The target is Head decoration protein from an Acidobacteriota bacterium.

Target sequence: MKLRAQREGLAIPATIVTANLPKDTLVSITADRTVDKAGVNAHAVGRVAVPSRTASGIGTIETRYKELVEIKGSGVLAAGAMVKLAAVDGTTGENVVVAWVSGTDGAERLYGVVWKGGASGATLEVLAF

Starting binder: MKITKKEIRERVIELNKELGYTVTDDDADYLADLIYDTAKKVGDLEIESYDDDIKYFVKMYNN

Predicted structure:
């Protein structure tokens, strides 16, 4: 990939599985707060900004998303899962996310991708538009 | 005002203490370099506006 123009994106720390991935390598989520080089047909969430120096060490990625938020999930949601907004929590009024299912849910419903997953009812970390 | 590597290093040490982690001089130097290199991509930042991000780096490092 050759970058021709850039607007600054959200830069966040990440565990990067492959050491010394070149800057601007496209990456996809492989586990909680963890990325690696995006493979064939992978959902690329961003690119390497600062490489990790060791395998599964900490580096920095620049994401395609505008924000990283903490939000309640319903159902078990693993890192890399796509999510949509559900009905708000009837007791607290807080927003809740659930799985967004490719081929079933409309693209307009897509809110983001899970960065750190959790069990049903847990507070997740989500990369969102 | 621009954030400096020295400010980041001092904040890394403080945050490790606040969160109950120990940090070596080598780890503090490494984290400060990593965070500084990352912050340079954002431009002219003040330490206060980047504090939550620094804290997230510290948490990730000790995870």
């Amino acid at each position: 990939m050759k970058l021709r123009a850039q607007r600054e994106g959200l830069a966040i720390p990440a565990t990067i599985v492959t050491a010394n991935l070149p800057k601007d390598t496209l990456v996809s989520i492989t586990a909680d707060r963890t990325v690696d080089k995006a493979g064939v047909n992978a959902h690329a969430v961003g690119r390497v900004a600062v490489p990790s120096r060791t395998a599964s060490g900490i580096g920095t990625i620049e994401t395609r998303y505008k924000e990283l938020v903490e939000i309640k999930g319903s159902g078990v949601l693993a890192a890399g899962a796509m999510v949509k907004l559900a009905a708000v929590d009837g007791t607290t009024g807080e927003n809740v996310v659930v799985a967004w299912v490719s081929g079933t849910d409309g693209a307009e419903r897509l809110y983001g991708v899970v960065w750190k997953g959790g069990a049903s009812g847990a507070t997740l970390e989500v990369l969102a538009f | 005002m621009k954030i400096t590597k020295k400010e980041i290093r001092e904040r890394v040490i403080e945050l490790n203490k606040e969160l109950g982690y120990t940090v070596t001089d080598d780890d503090a130097d490494y984290l400060a370099d990593l965070i500084y290199d990352t912050a340079k991509k954002v431009g002219d930042l003040e330490i206060e506006s980047y504090d939550d991000d620094i804290k997230y780096f510290v948490k990730m490092y000790n995870n």

Every structure and outcome here is a computational prediction, judged at the binding interface, and none is a measurement.

## Step 1: M60D/N63W

Problem: Is M60D/N63W predicted to enhance binding to the target?

Solution: No, it reduces predicted binding. The binder's Met60, in helix 3, packs against target Pro13, Ala14 and Arg33, while its terminal Asn63 only grazes that arginine. The variant has no reliable pose. Aspartate is short and charged, so it may be a poor cover for the proline and alanine, though the tryptophan could also contribute. The starting design remains the current lead.

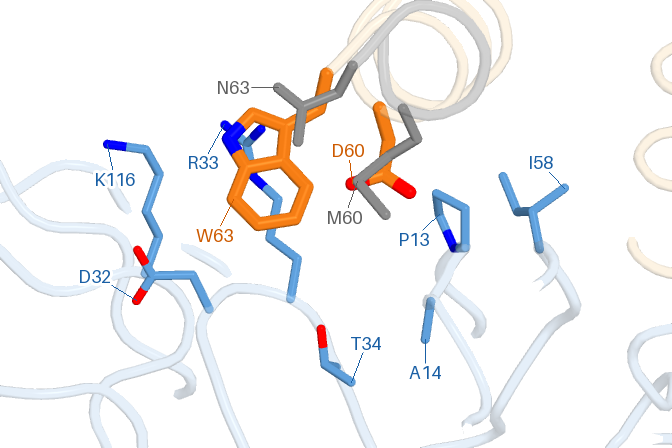
M60D/N63W near target Pro13, Ala14 and Arg33, with old side chains gray, new ones orange and target residues blue. In every panel, a dashed line is a polar contact in that particular model; only those that persist from model to model count as bonds in the text.

## Step 2: K41E/M60F

Problem: Would K41E/M60F bind more weakly than the current lead, or more strongly?

Solution: More strongly, the prediction says. In helix 2, binder Lys41 sits near the like charge of target Lys23. Glu41 instead forms salt bridges with Lys23 and Arg47, although it lies close to the target's acidic Asp24. Binder Phe60 keeps methionine's contacts and also reaches target Ile58.

Elsewhere, binder Val42 picks up target Glu62, while a few contacts go, including binder Tyr56's hydrogen bond to target Arg33. Better charge matching and broader packing could both help, and the pair is carried forward.

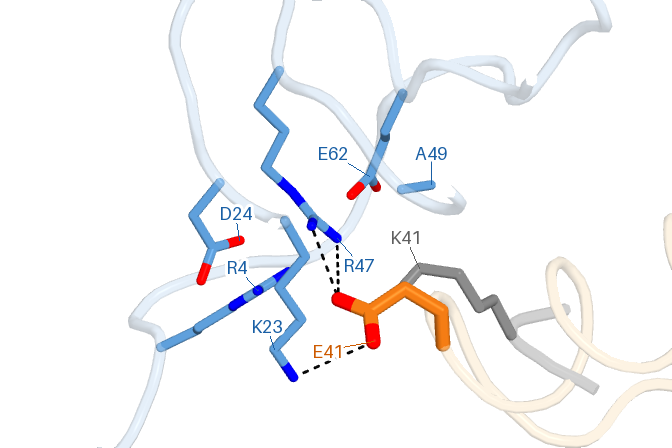
K41E with target Lys23, Asp24, Arg47 and Ala49.

## Step 3: V42A/F57D

Problem: True or false: with V42A/F57D, the binder is expected to bind less well than the current lead.

Solution: True, and by a wide margin. Binder Val42 in helix 2 rests on target Ala11 and Glu62, and Phe57 in helix 3 on target Pro13 and Thr60. The variant cannot be placed with confidence. Shrinking one nonpolar side chain and replacing the other with a charge probably strips away useful packing.

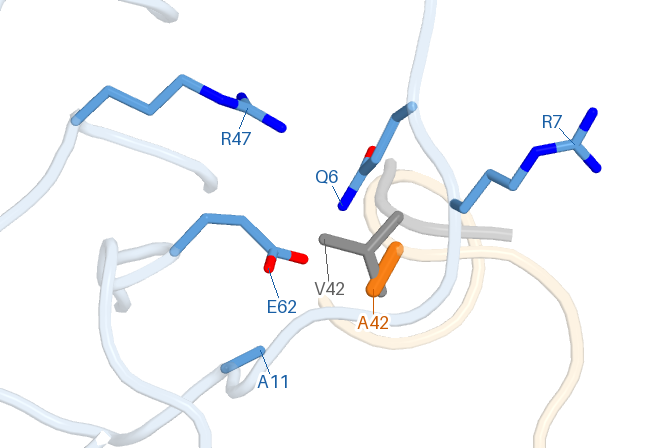
V42A beside target Ala11, Arg47 and Glu62.

## Step 4: F57G/F60V

Problem: Is F57G/F60V a gain, a loss or neutral for predicted binding?

Solution: A large loss. The binder's Phe57 and Phe60 lie about a turn apart on helix 3, and both press on target Pro13. Aromatic faces suit a proline ring, and neither glycine nor valine offers a comparable surface. Glycine also tends to destabilize helices. Either effect could explain why no dependable pose emerges.

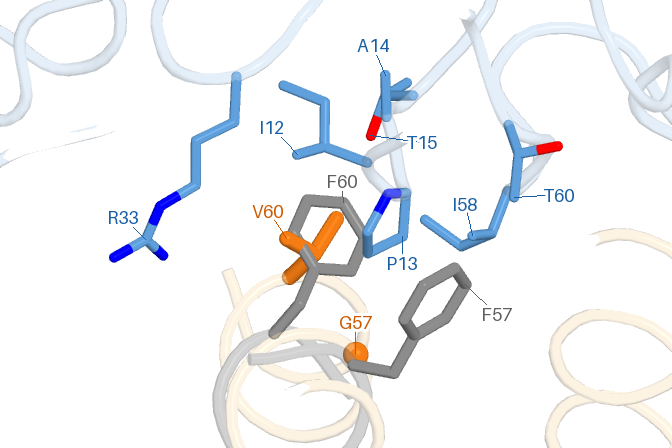
F57G/F60V around target Pro13, Ala14, Ile58 and Thr60.

## Step 5: F57Y/Y61A

Problem: Should F57Y/Y61A go into an affinity-maturation round?

Solution: Yes, it seems to boost predicted binding greatly. Binder Tyr57 keeps a ring on target Pro13 and adds a hydrogen bond to Thr60. Trimming binder Tyr61 to alanine, also in helix 3, gives up most of its contact with target Ile58.

Meanwhile, binder Tyr30 in helix 2 gains packing on target Ile58 and Arg53, plus a hydrogen bond to the Arg53 backbone, while some packing further along that helix is lost. The new hydroxyl may help, as may the room freed around Ile58, but their shares cannot be separated. This becomes the current lead.

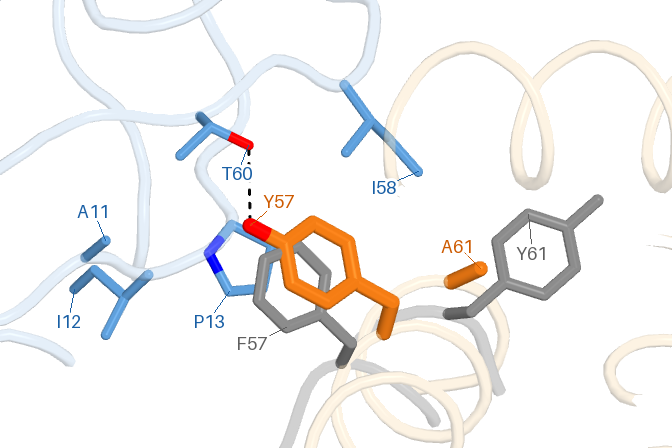
F57Y/Y61A with target Pro13, Ile58 and Thr60.

## Step 6: E41Y/Y57F

Problem: Does E41Y/Y57F improve modelled binding?

Solution: No, it reduces it sharply. Binder Tyr41 hydrogen-bonds to target Asp24 and Arg47 and packs on Lys23, Ala49 and Glu62, but the salt bridges are gone. Binder Phe57 still touches target Pro13 and Thr60, without the hydrogen bond, and binder Tyr30 loses its bond to the target's Arg53 backbone. The new contacts apparently cannot make up for these losses.

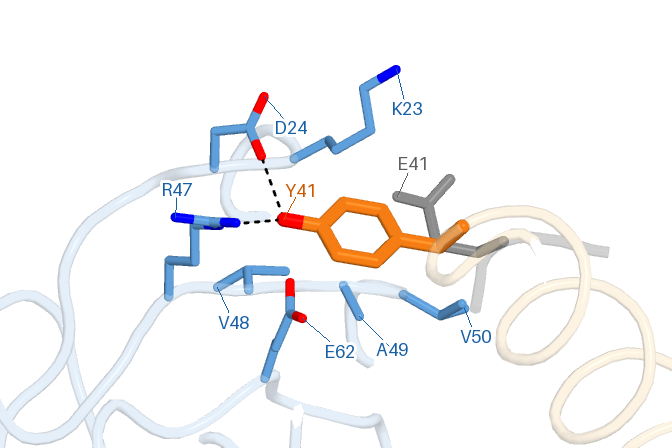
E41Y among target Lys23, Asp24, Arg47 and Glu62.

## Step 7: L34V/V42E

Problem: Would L34V/V42E be a weaker or a stronger binder than the current lead?

Solution: Much weaker, most likely. Binder Leu34, in helix 2, spans target Val50, Ile58 and Gly59, whereas the shorter valine reaches only Gly59. Binder Glu42 scarcely meets target Ala11, on which Val42 packs. Its neighbour Glu41 also loses the salt bridge to target Arg47 and the packing on Ala49. Helix 2 appears to loosen its hold at both sites.

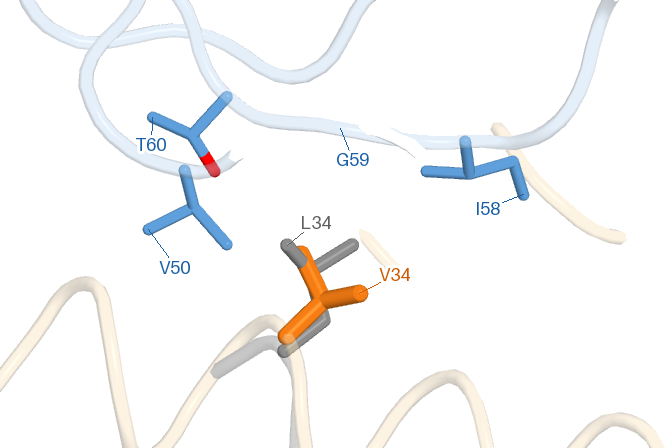
L34V facing target Val50, Ile58 and Gly59.

## Step 8: L34S/D37M

Problem: True or false: L34S/D37M lowers predicted binding.

Solution: True, it falls a long way. Binder Leu34 and Asp37, a turn apart on helix 2, both lean on target Val50. With no trustworthy pose for the variant, the cause is uncertain. A small, polar serine would probably leave the nonpolar patch under Leu34 uncovered, and methionine at 37 does not rescue the design.

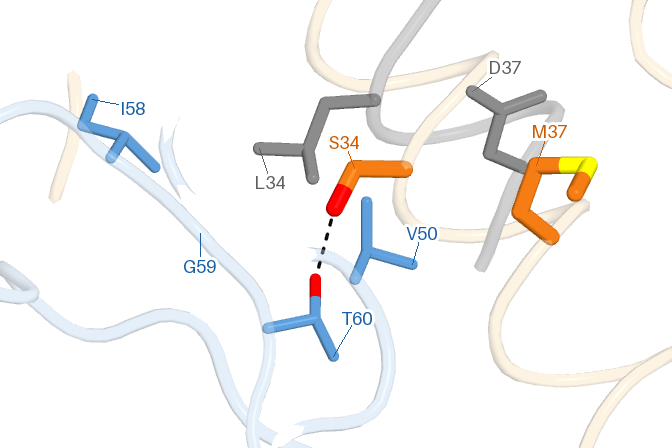
L34S/D37M near target Val50, Ile58 and Gly59.

## Step 9: L34I/A61L

Problem: How does L34I/A61L rate for computed binding: gain, loss or neutral?

Solution: A loss. Binder Ile34 is as large as leucine, yet it keeps only target Gly59 and lets go of Val50 and Ile58. Binder Leu61 packs on target Ile58, which alanine just brushes, but the pair still falls short. Isoleucine, like valine, branches close to the backbone, which suggests that shape matters at 34 as well as hydrophobicity.

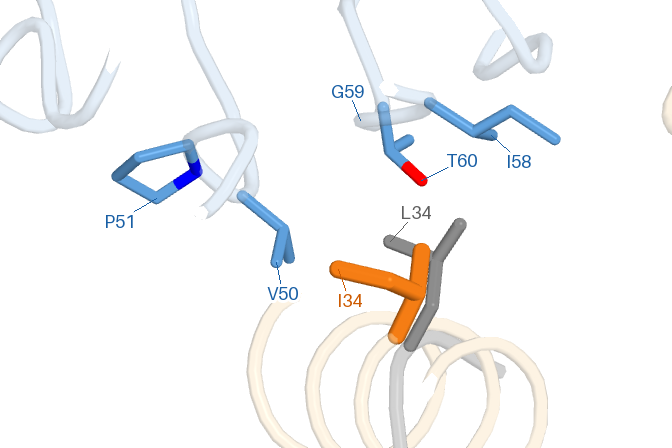
L34I against target Val50, Ile58 and Gly59.

## Step 10: E41D/Y57H

Problem: Does E41D/Y57H belong in an affinity-maturation round?

Solution: No, it seems to undermine predicted binding badly. Aspartate keeps the charge of binder Glu41 but has less reach toward target Lys23 and Arg47. Histidine is smaller and more polar than binder Tyr57, and may struggle to span target Pro13 and Thr60. These remain inferences, since the variant's placement is unreliable.

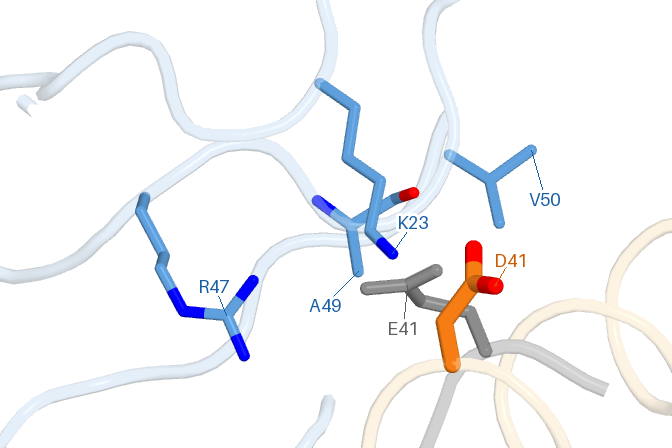
E41D near target Lys23, Arg47 and Ala49.

## Step 11: M1H/V42M

Problem: Is M1H/V42M expected to enhance binding?

Solution: Yes, predicted binding improves. Binder Val42 packs on target Ala11 alone in the current lead, while the longer, flexible methionine also reaches Glu62. Position 1, at the binder's N-terminus, has no stable target contact as either residue. That makes Met42 the likelier contributor, although it is not tested alone. Both swaps join the current lead.

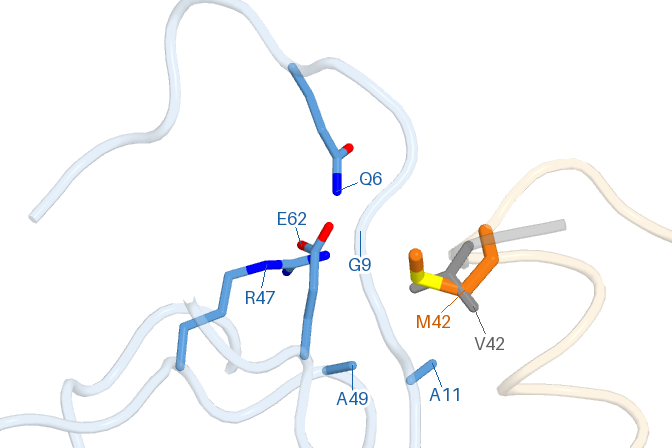
V42M beside target Ala11, Arg47 and Glu62.

## Step 12: K55R/Y56M

Problem: Would K55R/Y56M bind more weakly than the current lead, or more strongly?

Solution: Probably neither, as the predictions are roughly equal. Binder position 55, in helix 3, makes no lasting target contact as lysine or arginine. Next door, Met56 packs on target Ile12 and Pro13, just as Tyr56 does, so the ring appears dispensable here. The current lead stays unchanged.

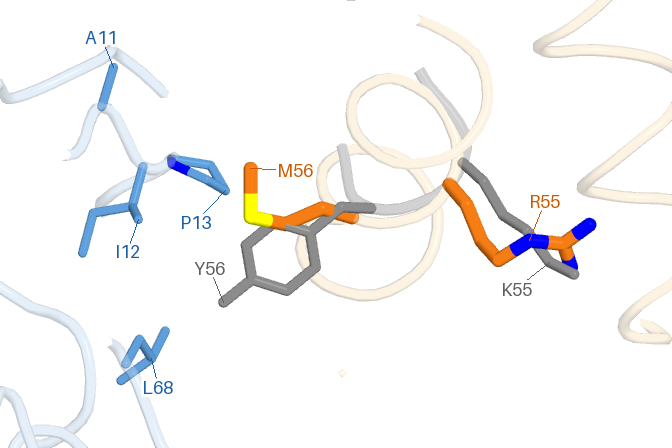
K55R/Y56M with target Ile12, Pro13 and Leu68.

## Step 13: K40E/Y56M

Problem: True or false: with K40E/Y56M, the binder is predicted to bind less well.

Solution: False, it does about as well. Binder Met56 again preserves the packing on target Ile12 and Pro13. Binder position 40, in helix 2, has no consistent target partner before or after the swap, which may be why reversing its charge seems to matter so little. Neither swap is kept.

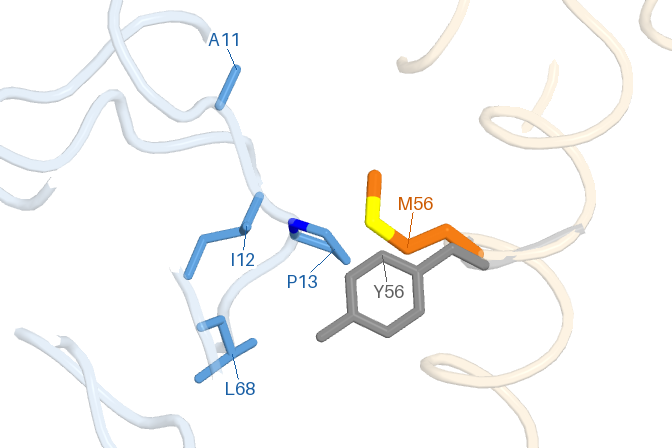
Y56M next to target Ala11, Ile12 and Pro13.

## Step 14: L34Y/D37S

Problem: Does L34Y/D37S count as a gain, a loss or neutral in modelled binding?

Solution: A heavy loss. No convincing pose is found. Tyrosine may be too bulky for the space binder Leu34 fills over target Val50, Ile58 and Gly59. Together with the earlier swaps at 34, this hints at a snug site, although replacing binder Asp37 beside target Val50 could share the blame.

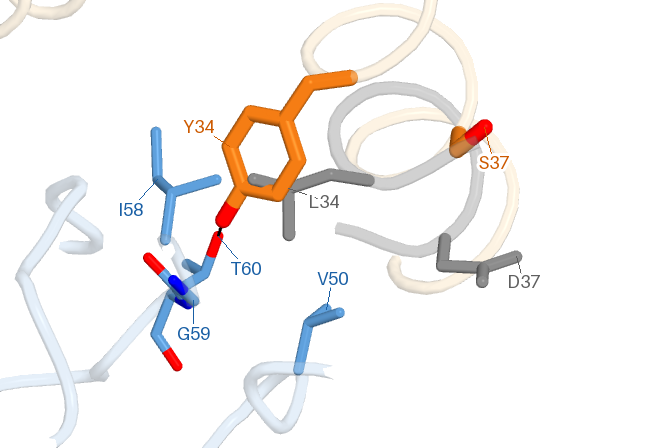
L34Y/D37S by target Val50, Ile58 and Gly59.

## Step 15: E41P/Y57H

Problem: Should E41P/Y57H be taken into affinity maturation?

Solution: No, predicted binding suffers severely. Proline removes the charge that binder Glu41 offers target Lys23 and Arg47, and lacks the backbone NH that would help hold helix 2 together. Histidine may again be a poor stand-in for binder Tyr57 at target Pro13 and Thr60. The pose is too uncertain to show which matters more.

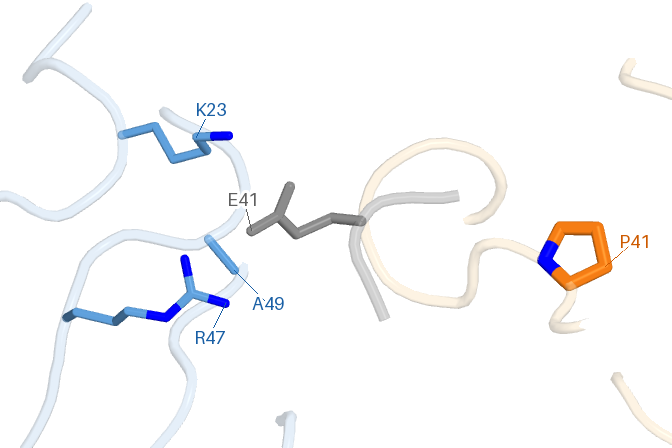
E41P near target Lys23, Arg47 and Ala49, with the variant laid onto the earlier design's pose.

## Step 16: L31F/E41S

Problem: Does L31F/E41S strengthen predicted binding?

Solution: No, it weakens it greatly. In helix 2, binder Phe31 packs on target Ile58, which Leu31 hardly reaches. Binder Ser41, however, forms no salt bridges and only skims target Lys23 and Ala49. Losing that charged anchor is the more apparent cause, though the added ring could carry its own cost.

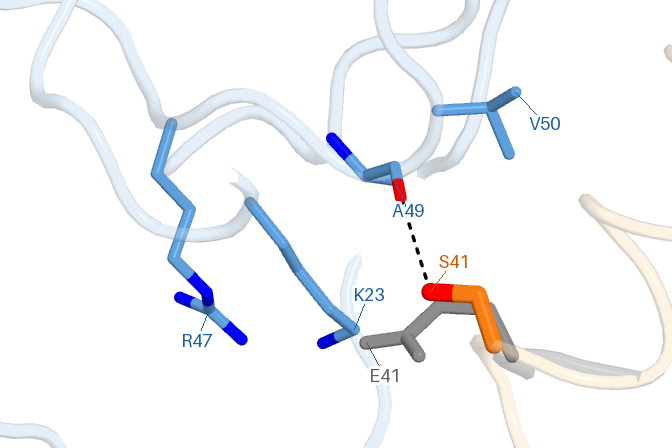
E41S facing target Lys23, Arg47 and Ala49.

## Step 17: D37S/F60W

Problem: Would D37S/F60W bind more weakly or more strongly than the current lead?

Solution: Far more weakly, according to the prediction. Binder Ser37 still packs on target Val50. Binder Trp60 keeps phenylalanine's contacts with target Pro13, Ala14, Arg33 and Ile58, and adds Thr15. The contacts do not explain the drop, a reminder that touching more of the target need not mean fitting it better.

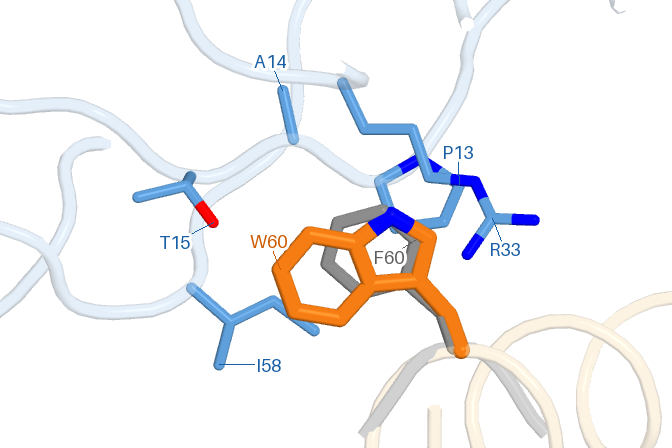
F60W with target Pro13, Ala14, Thr15, Arg33 and Ile58.

## Step 18: E41Q/F60L

Problem: True or false: E41Q/F60L leaves predicted binding below that of the current lead.

Solution: True, far below. Binder Gln41 still packs on target Lys23 and Ala49 and hydrogen-bonds to the Ala49 backbone, but it cannot form salt bridges. Binder Leu60 touches the same target residues as phenylalanine. Because glutamine is so close to glutamate in shape, the missing charge is a plausible cause, though the missing ring at 60 may count too.

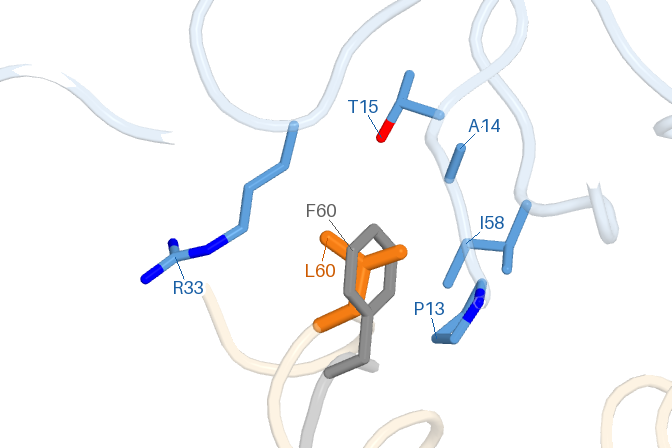
F60L with target Pro13, Ala14, Arg33 and Ile58.

## The resulting design

The best design overall comes from step 11 and carries M1H/K41E/V42M/F57Y/M60F/Y61A. Its interface is modelled with confidence, and its predicted binding is far better than the starting binder's.

Final binder: HKITKKEIRERVIELNKELGYTVTDDDADYLADLIYDTAKEMGDLEIESYDDDIKYYVKFANN

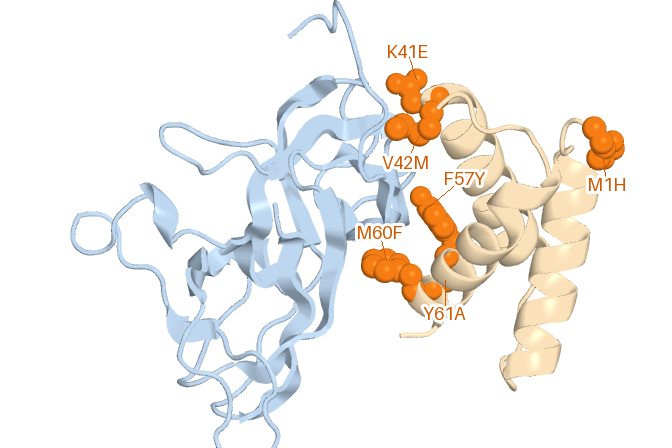
The whole final complex, with the target pale blue, the binder pale orange and side chains that differ from the start as orange spheres.

## What this target wants

The predictions favor a binder that lays two helices across the target's strands, though with swaps made in pairs, each single preference is an inference. On helix 2, they favor leucine at 34 over target Val50, Ile58 and Gly59, a long acidic side chain at 41 for target Lys23 and Arg47, and methionine at 42 to reach target Ala11 and Glu62. In support, binder Tyr30 bonds to the target backbone at Arg53 and Ile58, Asp33 pairs with target Arg53, Asp37 rests on target Val50, and Thr38 hydrogen-bonds to target Thr60.

On helix 3, they favor aromatic rings around target Pro13: tyrosine at 57, which also bonds to target Thr60, and phenylalanine at 60, alongside a small alanine at 61. Position 56 accepts tyrosine or methionine, and the swaps tried at 40 and 55 appear harmless.

The predictions disfavor designs that change the size or branching of Leu34, shorten or neutralize Glu41, put a tiny or acidic residue at 42, or trade Tyr57 or Phe60 for something smaller or charged. Extra bulk is no guarantee either, since the variants with tyrosine at 34 or tryptophan at 60 also fare poorly.